Engineer: The target is a putative phage repressor from Brachyspira: MINEYNYKKEIGARLKLYRETQKYNQKDFSSKLGIKQESLSRYESGNQSVPDEIKLKLSKENVNIDWLITGKGDMFINNSKKMNNDSDFNIFDSSDKKENEEWHGIYSKYLLEDSEPVQETIQKNINLIKVINADMKSNNVIQIPNELKNYEGKLVAVIQKGDDMEPIIKDSSIVLCDTEGYQGAGMYVIKINNIYMVKRISIKPNYYIIKSDNKLYDSFEVHIDDEQLKIGGKVRFVANVFY
The starting binder is a nanobody: QVQLQESGGGLVQAGGSLRLSCAASGGILSLGEMAWFRQAPGKAREFAAGIDLDDGSTDYEDSVKGRFTISRDNAKNTMYLQMNSLKPEDTAVYYCAARPFLEIYDENGEIKYLYWGKGTQVTVSS

This is the structural model for those sequences.
Amino acid sequence: MINEYNYKKEIGARLKLYRETQKYNQKDFSSKLGIKQESLSRYESGNQSVPDEIKLKLSKENVNIDWLITGKGDMFINNSKKMNNDSDFNIFDSSDKKENEEWHGIYSKYLLEDSEPVQETIQKNINLIKVINADMKSNNVIQIPNELKNYEGKLVAVIQKGDDMEPIIKDSSIVLCDTEGYQGAGMYVIKINNIYMVKRISIKPNYYIIKSDNKLYDSFEVHIDDEQLKIGGKVRFVANVFY
Amino acid sequence: QVQLQESGGGLVQAGGSLRLSCAASGGILSLGEMAWFRQAPGKAREFAAGIDLDDGSTDYEDSVKGRFTISRDNAKNTMYLQMNSLKPEDTAVYYCAARPFLEIYDENGEIKYLYWGKGTQVTVSS
Repeated sequence: MINEYNYKKEIGARLKLYRETQKYNQKDFSSKLGIKQESLSRYESGNQSVPDEIKLKLSKENVNIDWLITGKGDMFINNSKKMNNDSDFNIFDSSDKKENEEWHGIYSKYLLEDSEPVQETIQKNINLIKVINADMKSNNVIQIPNELKNYEGKLVAVIQKGDDMEPIIKDSSIVLCDTEGYQGAGMYVIKINNIYMVKRISIKPNYYIIKSDNKLYDSFEVHIDDEQLKIGGKVRFVANVFY
Repeated sequence: QVQLQESGGGLVQAGGSLRLSCAASGGILSLGEMAWFRQAPGKAREFAAGIDLDDGSTDYEDSVKGRFTISRDNAKNTMYLQMNSLKPEDTAVYYCAARPFLEIYDENGEIKYLYWGKGTQVTVSS
């Protein structure tokens, strides 16, 4: 029991260590490997074995497979001189390095100016969530309002794009929603044809009615059986950001 | 709230087949993936198979590739796991799990499966 669980967890932890050493986030690393981010998450947690195809790809990237599997030896194959190959690998490193080197967000500035015990306390405080943009560029965090503590661990933050939900939700506002799907008339984060949006939703017998609060934008209907419609969760909080 | 209910478990001889079902209800339009996990006696729970609810792509643990097939019936909001060529090593409690398309991460940066069924026992006798 313990040995088998430790085996997959240990391999997953070493895979995660390699990824972090190369300064990839999960999204960029999974894209580089040609897999979904969800699969990489399962590999790194030890919930799923790393497939042999992925091990082969890692070996071509100069990863020592004996180290990955057993923990013995160095992380890299001794032929590290292959690092003169600068093509696709350096492109991903440049993107991650830019984000890691900039200290412009409220989160980064606040945590860096404080002592490490205060930073650890804030990082362990489950009242903070990362703002997740559809384009995945935001590093901001927001404290969950006390009125929403019952949704702790179940909230998602997205950035409103455009003016279609004005006057209630302004362009660039931070929107928090739950993940419980449709819960009656209200505002929701939804996805249609892989495009995320915030809309006011209500239901008729065969259709969802999708409305923008800005009356310059037309409402439309989506059939309840349309597989392209996803309703993520009800909007619970909006914070306007002015620059 | 999303609810998941497994069925179809039971006792089967080695080399046999079994089909598991997982019916989903409540908030199902919020889901991005459904998956089967299994937990053998004395072992940690592990991923067996998953299906992406946007594009239908599938993923399998290596030990079940070629023997297990995951599928879904959107009209019934039901996911299936067809298990063929069963081995005694496949004996486990099989759990249906799901995660929202709006991904939630734990403190270790790992994607959370928020919704779980109660599990169904599969026993493969030699």
How does it sit?

Analyst: Every structure and binding outcome here is computed rather than measured, and numbering is sequential along each chain. In the binder's CDR3 loop, Phe101 and Leu102 cover a hydrophobic target patch including Val156, Val189 and Tyr196. CDR1 pairs with the backbone of target Ile231, while acidic CDR2 residues meet target lysines and Arg42.

Engineer: The first mutant has alanine in place of Ser30, phenylalanine in place of Leu53 and methionine in place of Ser57. Ser30 hydrogen-bonds to target Thr179 and Ile231; the others graze target lysines. Does binding go down?

Analyst: Yes, predicted binding goes down, and no reliable pose emerges. Losing the Ser30 hydroxyl may matter, but the three effects cannot be separated.

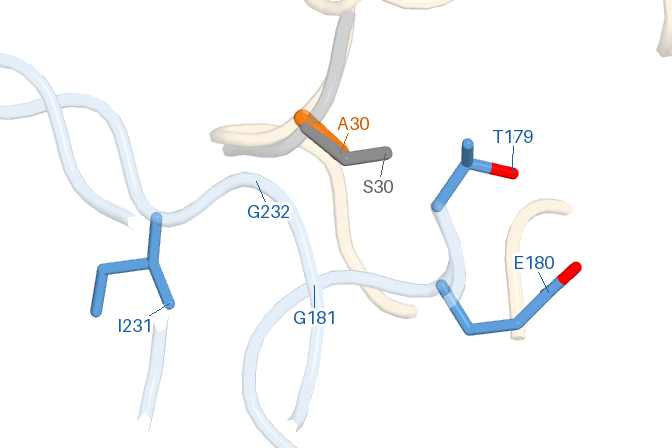
Alanine in place of Ser30 near target Thr179 and Ile231, with the old side chain gray, the new orange and target residues blue. Throughout, dashed lines are the polar contacts of just the one model drawn; the discussion ignores those that don't recur across predictions.

Engineer: Ser57 brushes target Lys36, and Leu102 lies on the hydrophobic patch. Do asparagine in place of Ser57 and isoleucine in place of Leu102 leave binding intact?

Analyst: No, predicted binding is badly impaired, with no dependable pose. Isoleucine branches nearer the backbone and may fit the patch poorly.

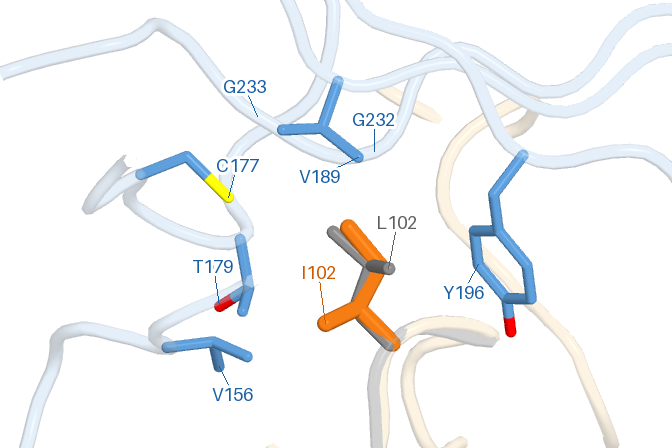
Isoleucine in place of Leu102, near target Val156, Val189 and Tyr196.

Engineer: Glu107 has no steady partner, and Glu110 rests against target Ser45. Do aspartate in place of Glu107 and threonine in place of Glu110 do anything?

Analyst: Yes, they strengthen predicted binding, and this becomes the working design. Asp107 stays free and Thr110 still meets target Ser45, so contacts don't explain the gain.

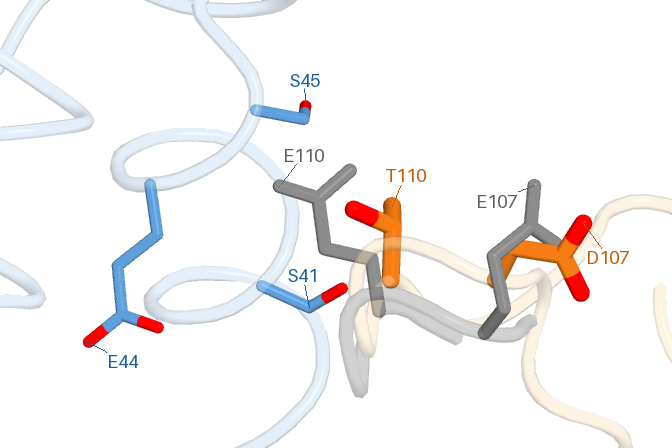
Threonine in place of Glu110 and aspartate in place of Glu107, with target Ser41 and Ser45.

Engineer: Take threonine in place of Ile28, asparagine in place of Leu29 and aspartate in place of Asn108. Ile28 has no lasting contact, Leu29 touches target Tyr208, Lys230 and Ile231, and Asn108's backbone bonds to target Lys16. Is binding preserved, improved or reduced?

Analyst: Improved, in the prediction, and all three carry forward. Asn29 gives up the packing but keeps a backbone bond to target Ile231. Asp108 only grazes target Lys16, though its charge may suit that neighbor.

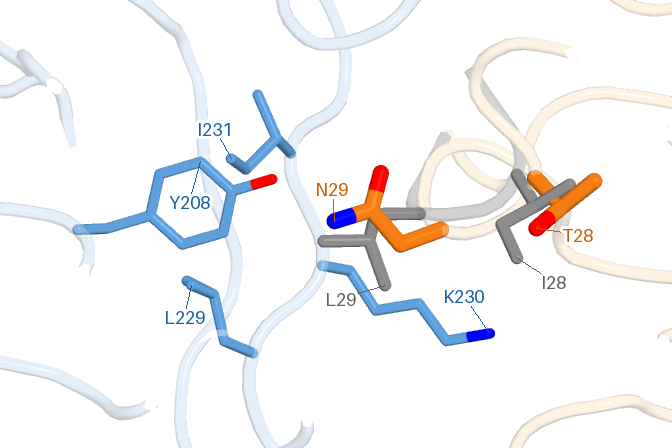
Asparagine in place of Leu29 and threonine in place of Ile28, with target Tyr208 and Ile231.

Engineer: Ser57 skims target Lys36, and Pro100 leans on target Thr179. Do lysine in place of Ser57 and glutamate in place of Pro100 leave binding unchanged?

Analyst: No, predicted binding falls steeply, and the placement is uncertain. Lysine may repel target Lys36, and losing proline may loosen CDR3.

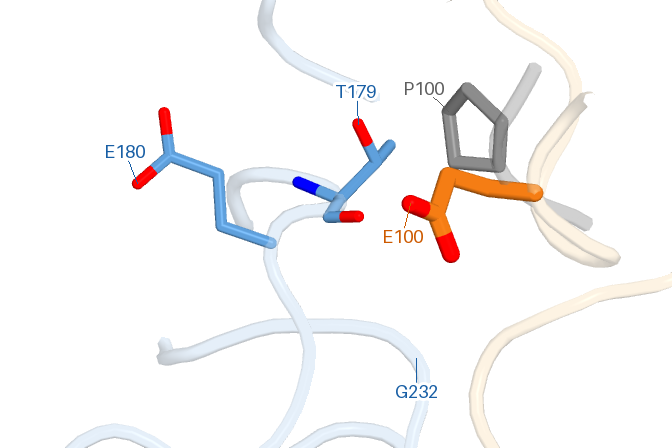
Glutamate in place of Pro100, near target Thr179 and Glu180.

Engineer: Asn29 bonds to target Ile231, and Asp107 is free. With leucine in place of Asn29 and glutamate in place of Asp107, is the binder stronger, weaker or unchanged?

Analyst: Weaker, by prediction. Leu29 regains target Tyr208, but binder Gly109 loses a backbone bond to target Ser41. Extra packing apparently needn't mean a better interface.

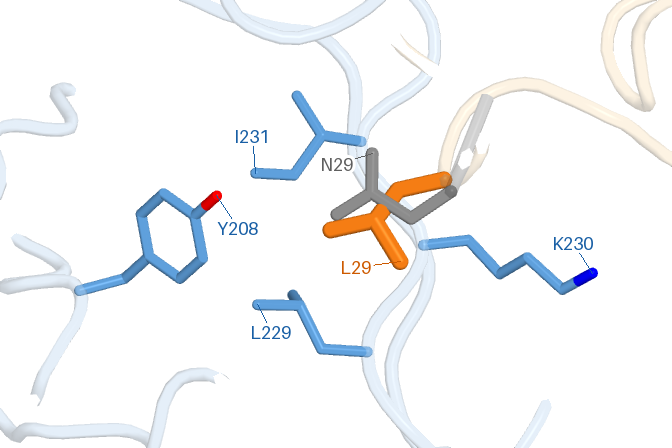
Leucine in place of Asn29, near target Tyr208 and Ile231.

Engineer: Ile104 touches target Lys154, Val156 and Thr179, and Gly109 bonds to target Ser41. Does binding drop with leucine in place of Ile104 and phenylalanine in place of Gly109?

Analyst: No, predicted binding rises instead, and both join the working design. Leu104 moves to target Ile132. Phe109 lies against target Glu38 and Ser41 and adds a backbone bond to target Gln26. Together they may seat CDR3 better.

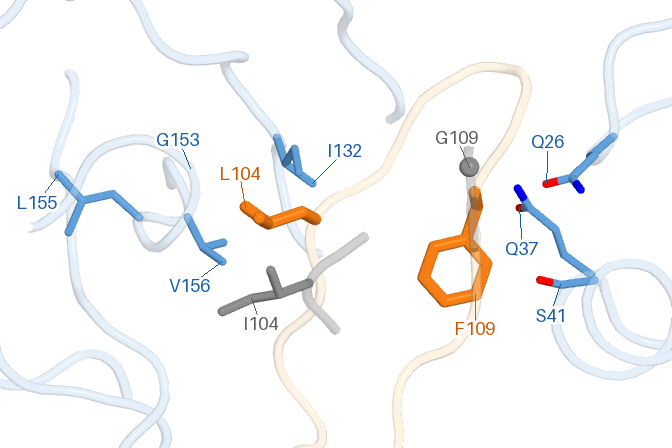
Leucine in place of Ile104 and phenylalanine in place of Gly109, with target Gln26, Ser41 and Ile132.

Engineer: Leu104 now meets target Ile132, and Asp107 target Asn25. Does binding survive isoleucine in place of Leu104 and glutamate in place of Asp107?

Analyst: No, it is predicted to suffer greatly. Both contacts vanish, and Ile104 returns to target Lys154 and Thr179. These substitutions conserve chemistry, so shape probably matters.

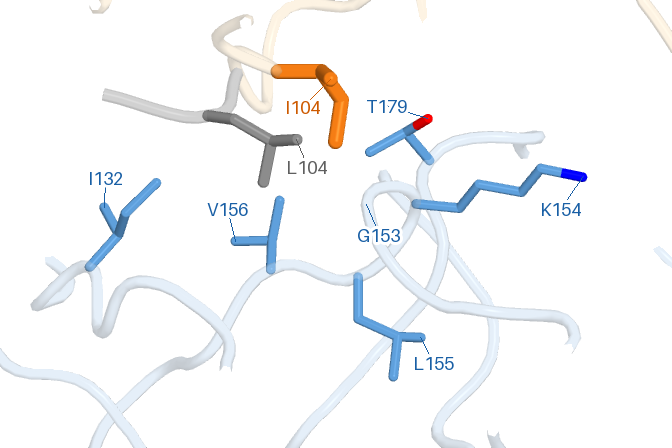
Isoleucine in place of Leu104, with target Ile132, Lys154 and Thr179.

Engineer: Leu31's backbone bonds to target Lys230, and Arg99 forms a salt bridge with target Glu38. Do glutamate in place of Leu31 and histidine in place of Arg99 have any effect?

Analyst: Yes, they weaken modelled binding sharply. Glu31 pairs with target Lys191, but His99 holds nothing and the binder shifts. Shorter, mostly neutral histidine probably cannot replace arginine's bridge.

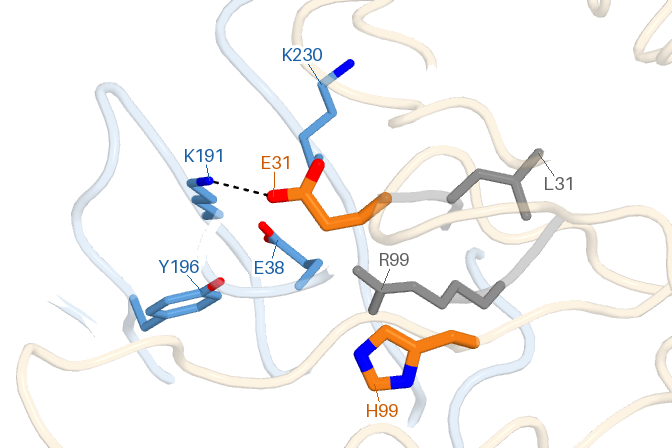
Glutamate in place of Leu31 and histidine in place of Arg99, with target Glu38, Lys191 and Lys230.

Engineer: Pro100 sits against target Thr179, and Leu102 on the hydrophobic patch. Do threonine in place of Pro100 and serine in place of Leu102 preserve, improve or reduce binding?

Analyst: Predicted binding is greatly reduced. Thr100 adds a hydrogen bond to target Thr179, but Ser102 loses the patch, probably being too small and polar.

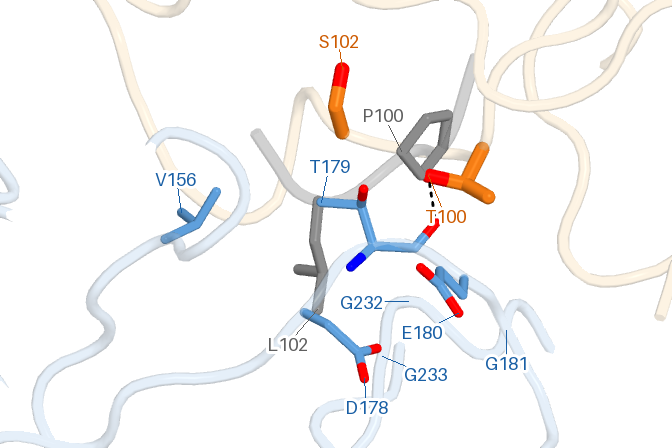
Serine in place of Leu102 and threonine in place of Pro100, with target Val156 and Thr179.

Engineer: Consider serine in place of Asp59, tyrosine in place of Phe101 and lysine in place of Ile111. Asp59 bridges to target Arg42, Phe101 contacts target Tyr196 and its neighbors, and Ile111 covers target Glu38, Ser41 and Arg42. Is binding unchanged?

Analyst: No, computed binding drops heavily, without a trustworthy pose. Three well-connected residues change at once, so none can be singled out.

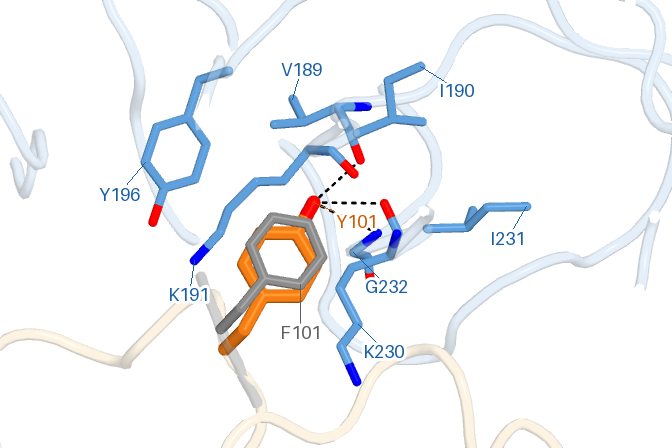
Tyrosine in place of Phe101, near target Lys191, Tyr196 and Lys230.

Engineer: Glu103 grazes target Ile132 and Val156, while Leu104 presses on that isoleucine. How would you class valine in place of both Glu103 and Leu104: stronger, weaker or unchanged?

Analyst: Much weaker, as modelled. Both valines make only glancing contact, and Val104 seems too short to reach target Ile132.

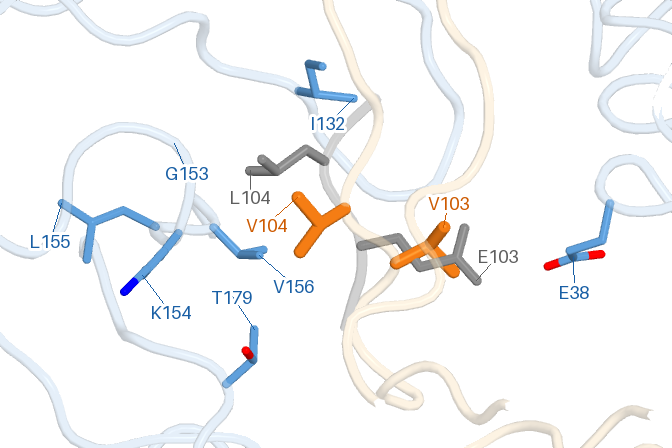
Valine in place of both Leu104 and Glu103, with target Glu38, Ile132 and Val156.

Engineer: Ser57 now hydrogen-bonds to target Lys36, while Glu103 makes little contact. Do arginine in place of Ser57 and threonine in place of Glu103 lower binding?

Analyst: Yes, predicted binding goes down. Thr103 bonds to target Glu38, but Arg57 puts positive charge against target Lys36, which may outweigh that.

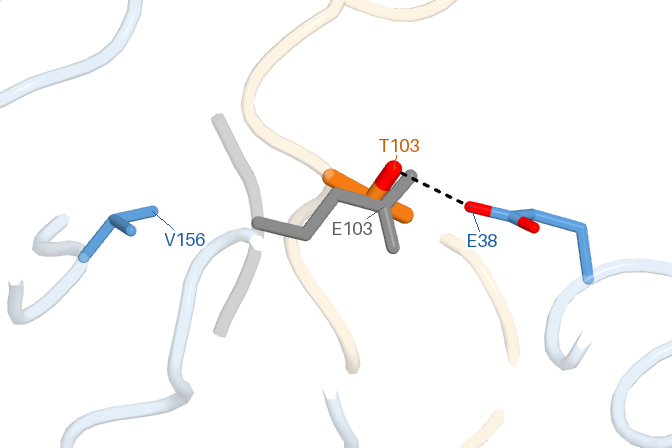
Threonine in place of Glu103, with target Glu38 and Val156.

Engineer: Asn29 holds target Ile231, and Asp108 now bridges to target Lys16 and Arg19. Is binding intact with leucine in place of Asn29 and asparagine in place of Asp108?

Analyst: No, expected binding is severely impaired. Leu29 reaches target Tyr208, while neutral Asn108 has only a backbone bond to target Lys16. The lost salt bridges plausibly contribute.

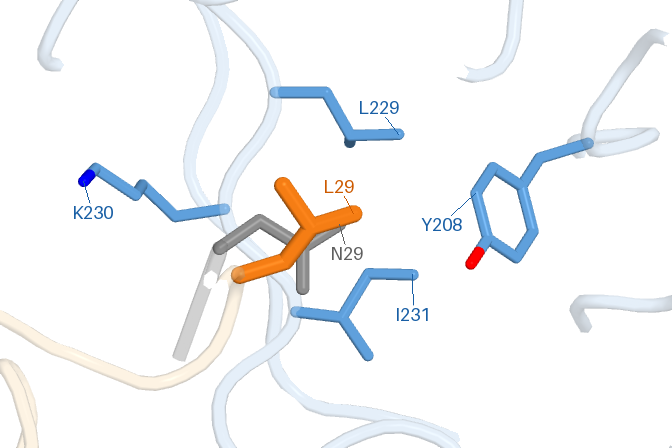
Leucine in place of Asn29, with target Tyr208, Lys230 and Ile231.

Engineer: Phe109 and Ile111 both lie against target Glu38 and Ser41. Do histidine in place of Phe109 and glycine in place of Ile111 matter?

Analyst: Yes, they greatly weaken predicted binding. Neither keeps a steady contact, and the binder moves, suggesting that hydrophobic bulk anchors this stretch.

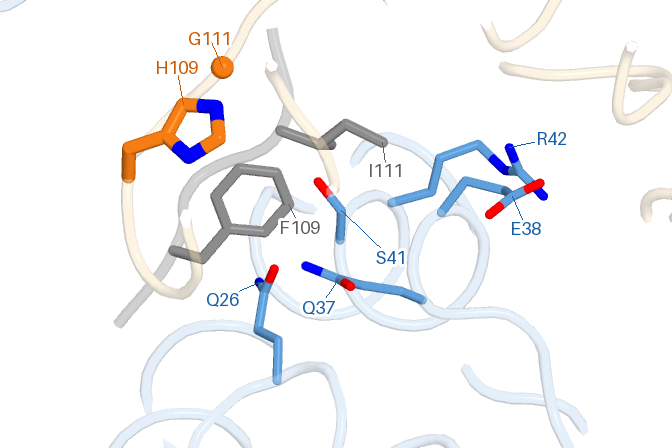
Histidine in place of Phe109 and glycine in place of Ile111, with target Glu38, Ser41 and Arg42.

Engineer: Asp106 pairs with target Lys130, and Ile111 rests on the target helix around Ser41. Is binding preserved, improved or reduced by glutamate in place of Asp106 and methionine in place of Ile111?

Analyst: Reduced, the prediction says. Glu106 loses the salt bridge, Met111 disengages, and binder Phe109 loses its backbone bonds. Longer, more flexible side chains may unsettle the loop.

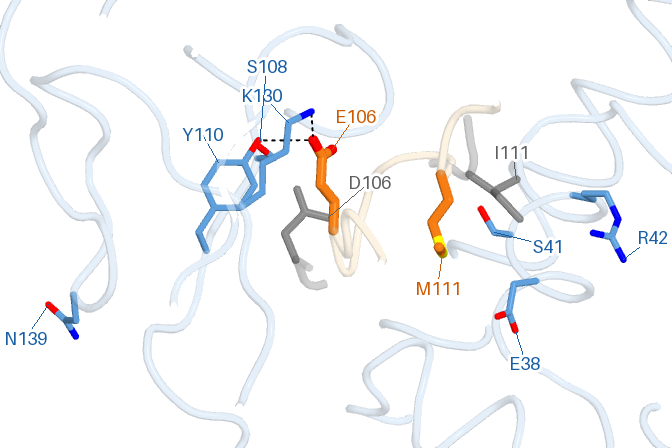
Glutamate in place of Asp106 and methionine in place of Ile111, with target Ser41 and Lys130.

Engineer: Asp59 engages target Ser39, Arg42 and Gln48, and Leu104 target Ile132. Does binding stay level with glutamate in place of Asp59 and valine in place of Leu104?

Analyst: No, predicted binding falls far. Glu59 keeps those partners and adds target Tyr43, but binder Tyr60 loses its bond to target Gln48, and Val104 again misses target Ile132. Either loss could contribute.

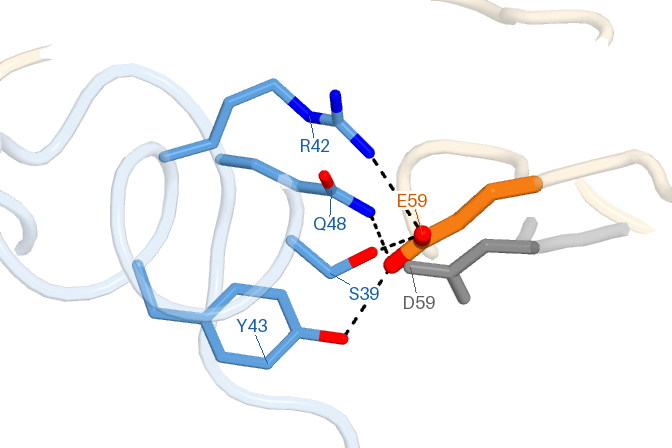
Glutamate in place of Asp59, with target Ser39, Arg42, Tyr43 and Gln48.

Engineer: Which design is best overall?

Analyst: The working design, carrying Thr28, Asn29, Leu104, Asp107, Asp108, Phe109 and Thr110. It is predicted to bind far better than the start, with moderate confidence in its interface: QVQLQESGGGLVQAGGSLRLSCAASGGTNSLGEMAWFRQAPGKAREFAAGIDLDDGSTDYEDSVKGRFTISRDNAKNTMYLQMNSLKPEDTAVYYCAARPFLELYDDDFTIKYLYWGKGTQVTVSS

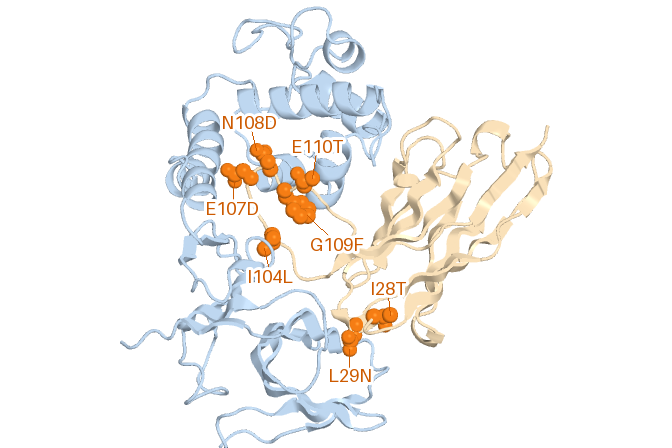
The final complex, with the target pale blue, the binder pale orange and side chains differing from the start as orange spheres.

Engineer: What does this target want from a binder?

Analyst: The predictions favor closely fitted hydrophobic CDR3 residues: Phe101 and Leu102 on the patch around target Tyr196, Leu104 on target Ile132, and Phe109 and Ile111 on the target helix around Ser41. They also favor matched charges: Asp59 for target Arg42, Arg99 for target Glu38, Asp106 for target Lys130, and Asp108 for target Lys16 and Arg19.

They disfavor mutants that shrink those hydrophobic residues or make them polar, put isoleucine or valine at binder position 104, enlarge Ser57, replace Pro100 or restore Leu29. Since substitutions always come in groups here, each single-position preference remains an inference.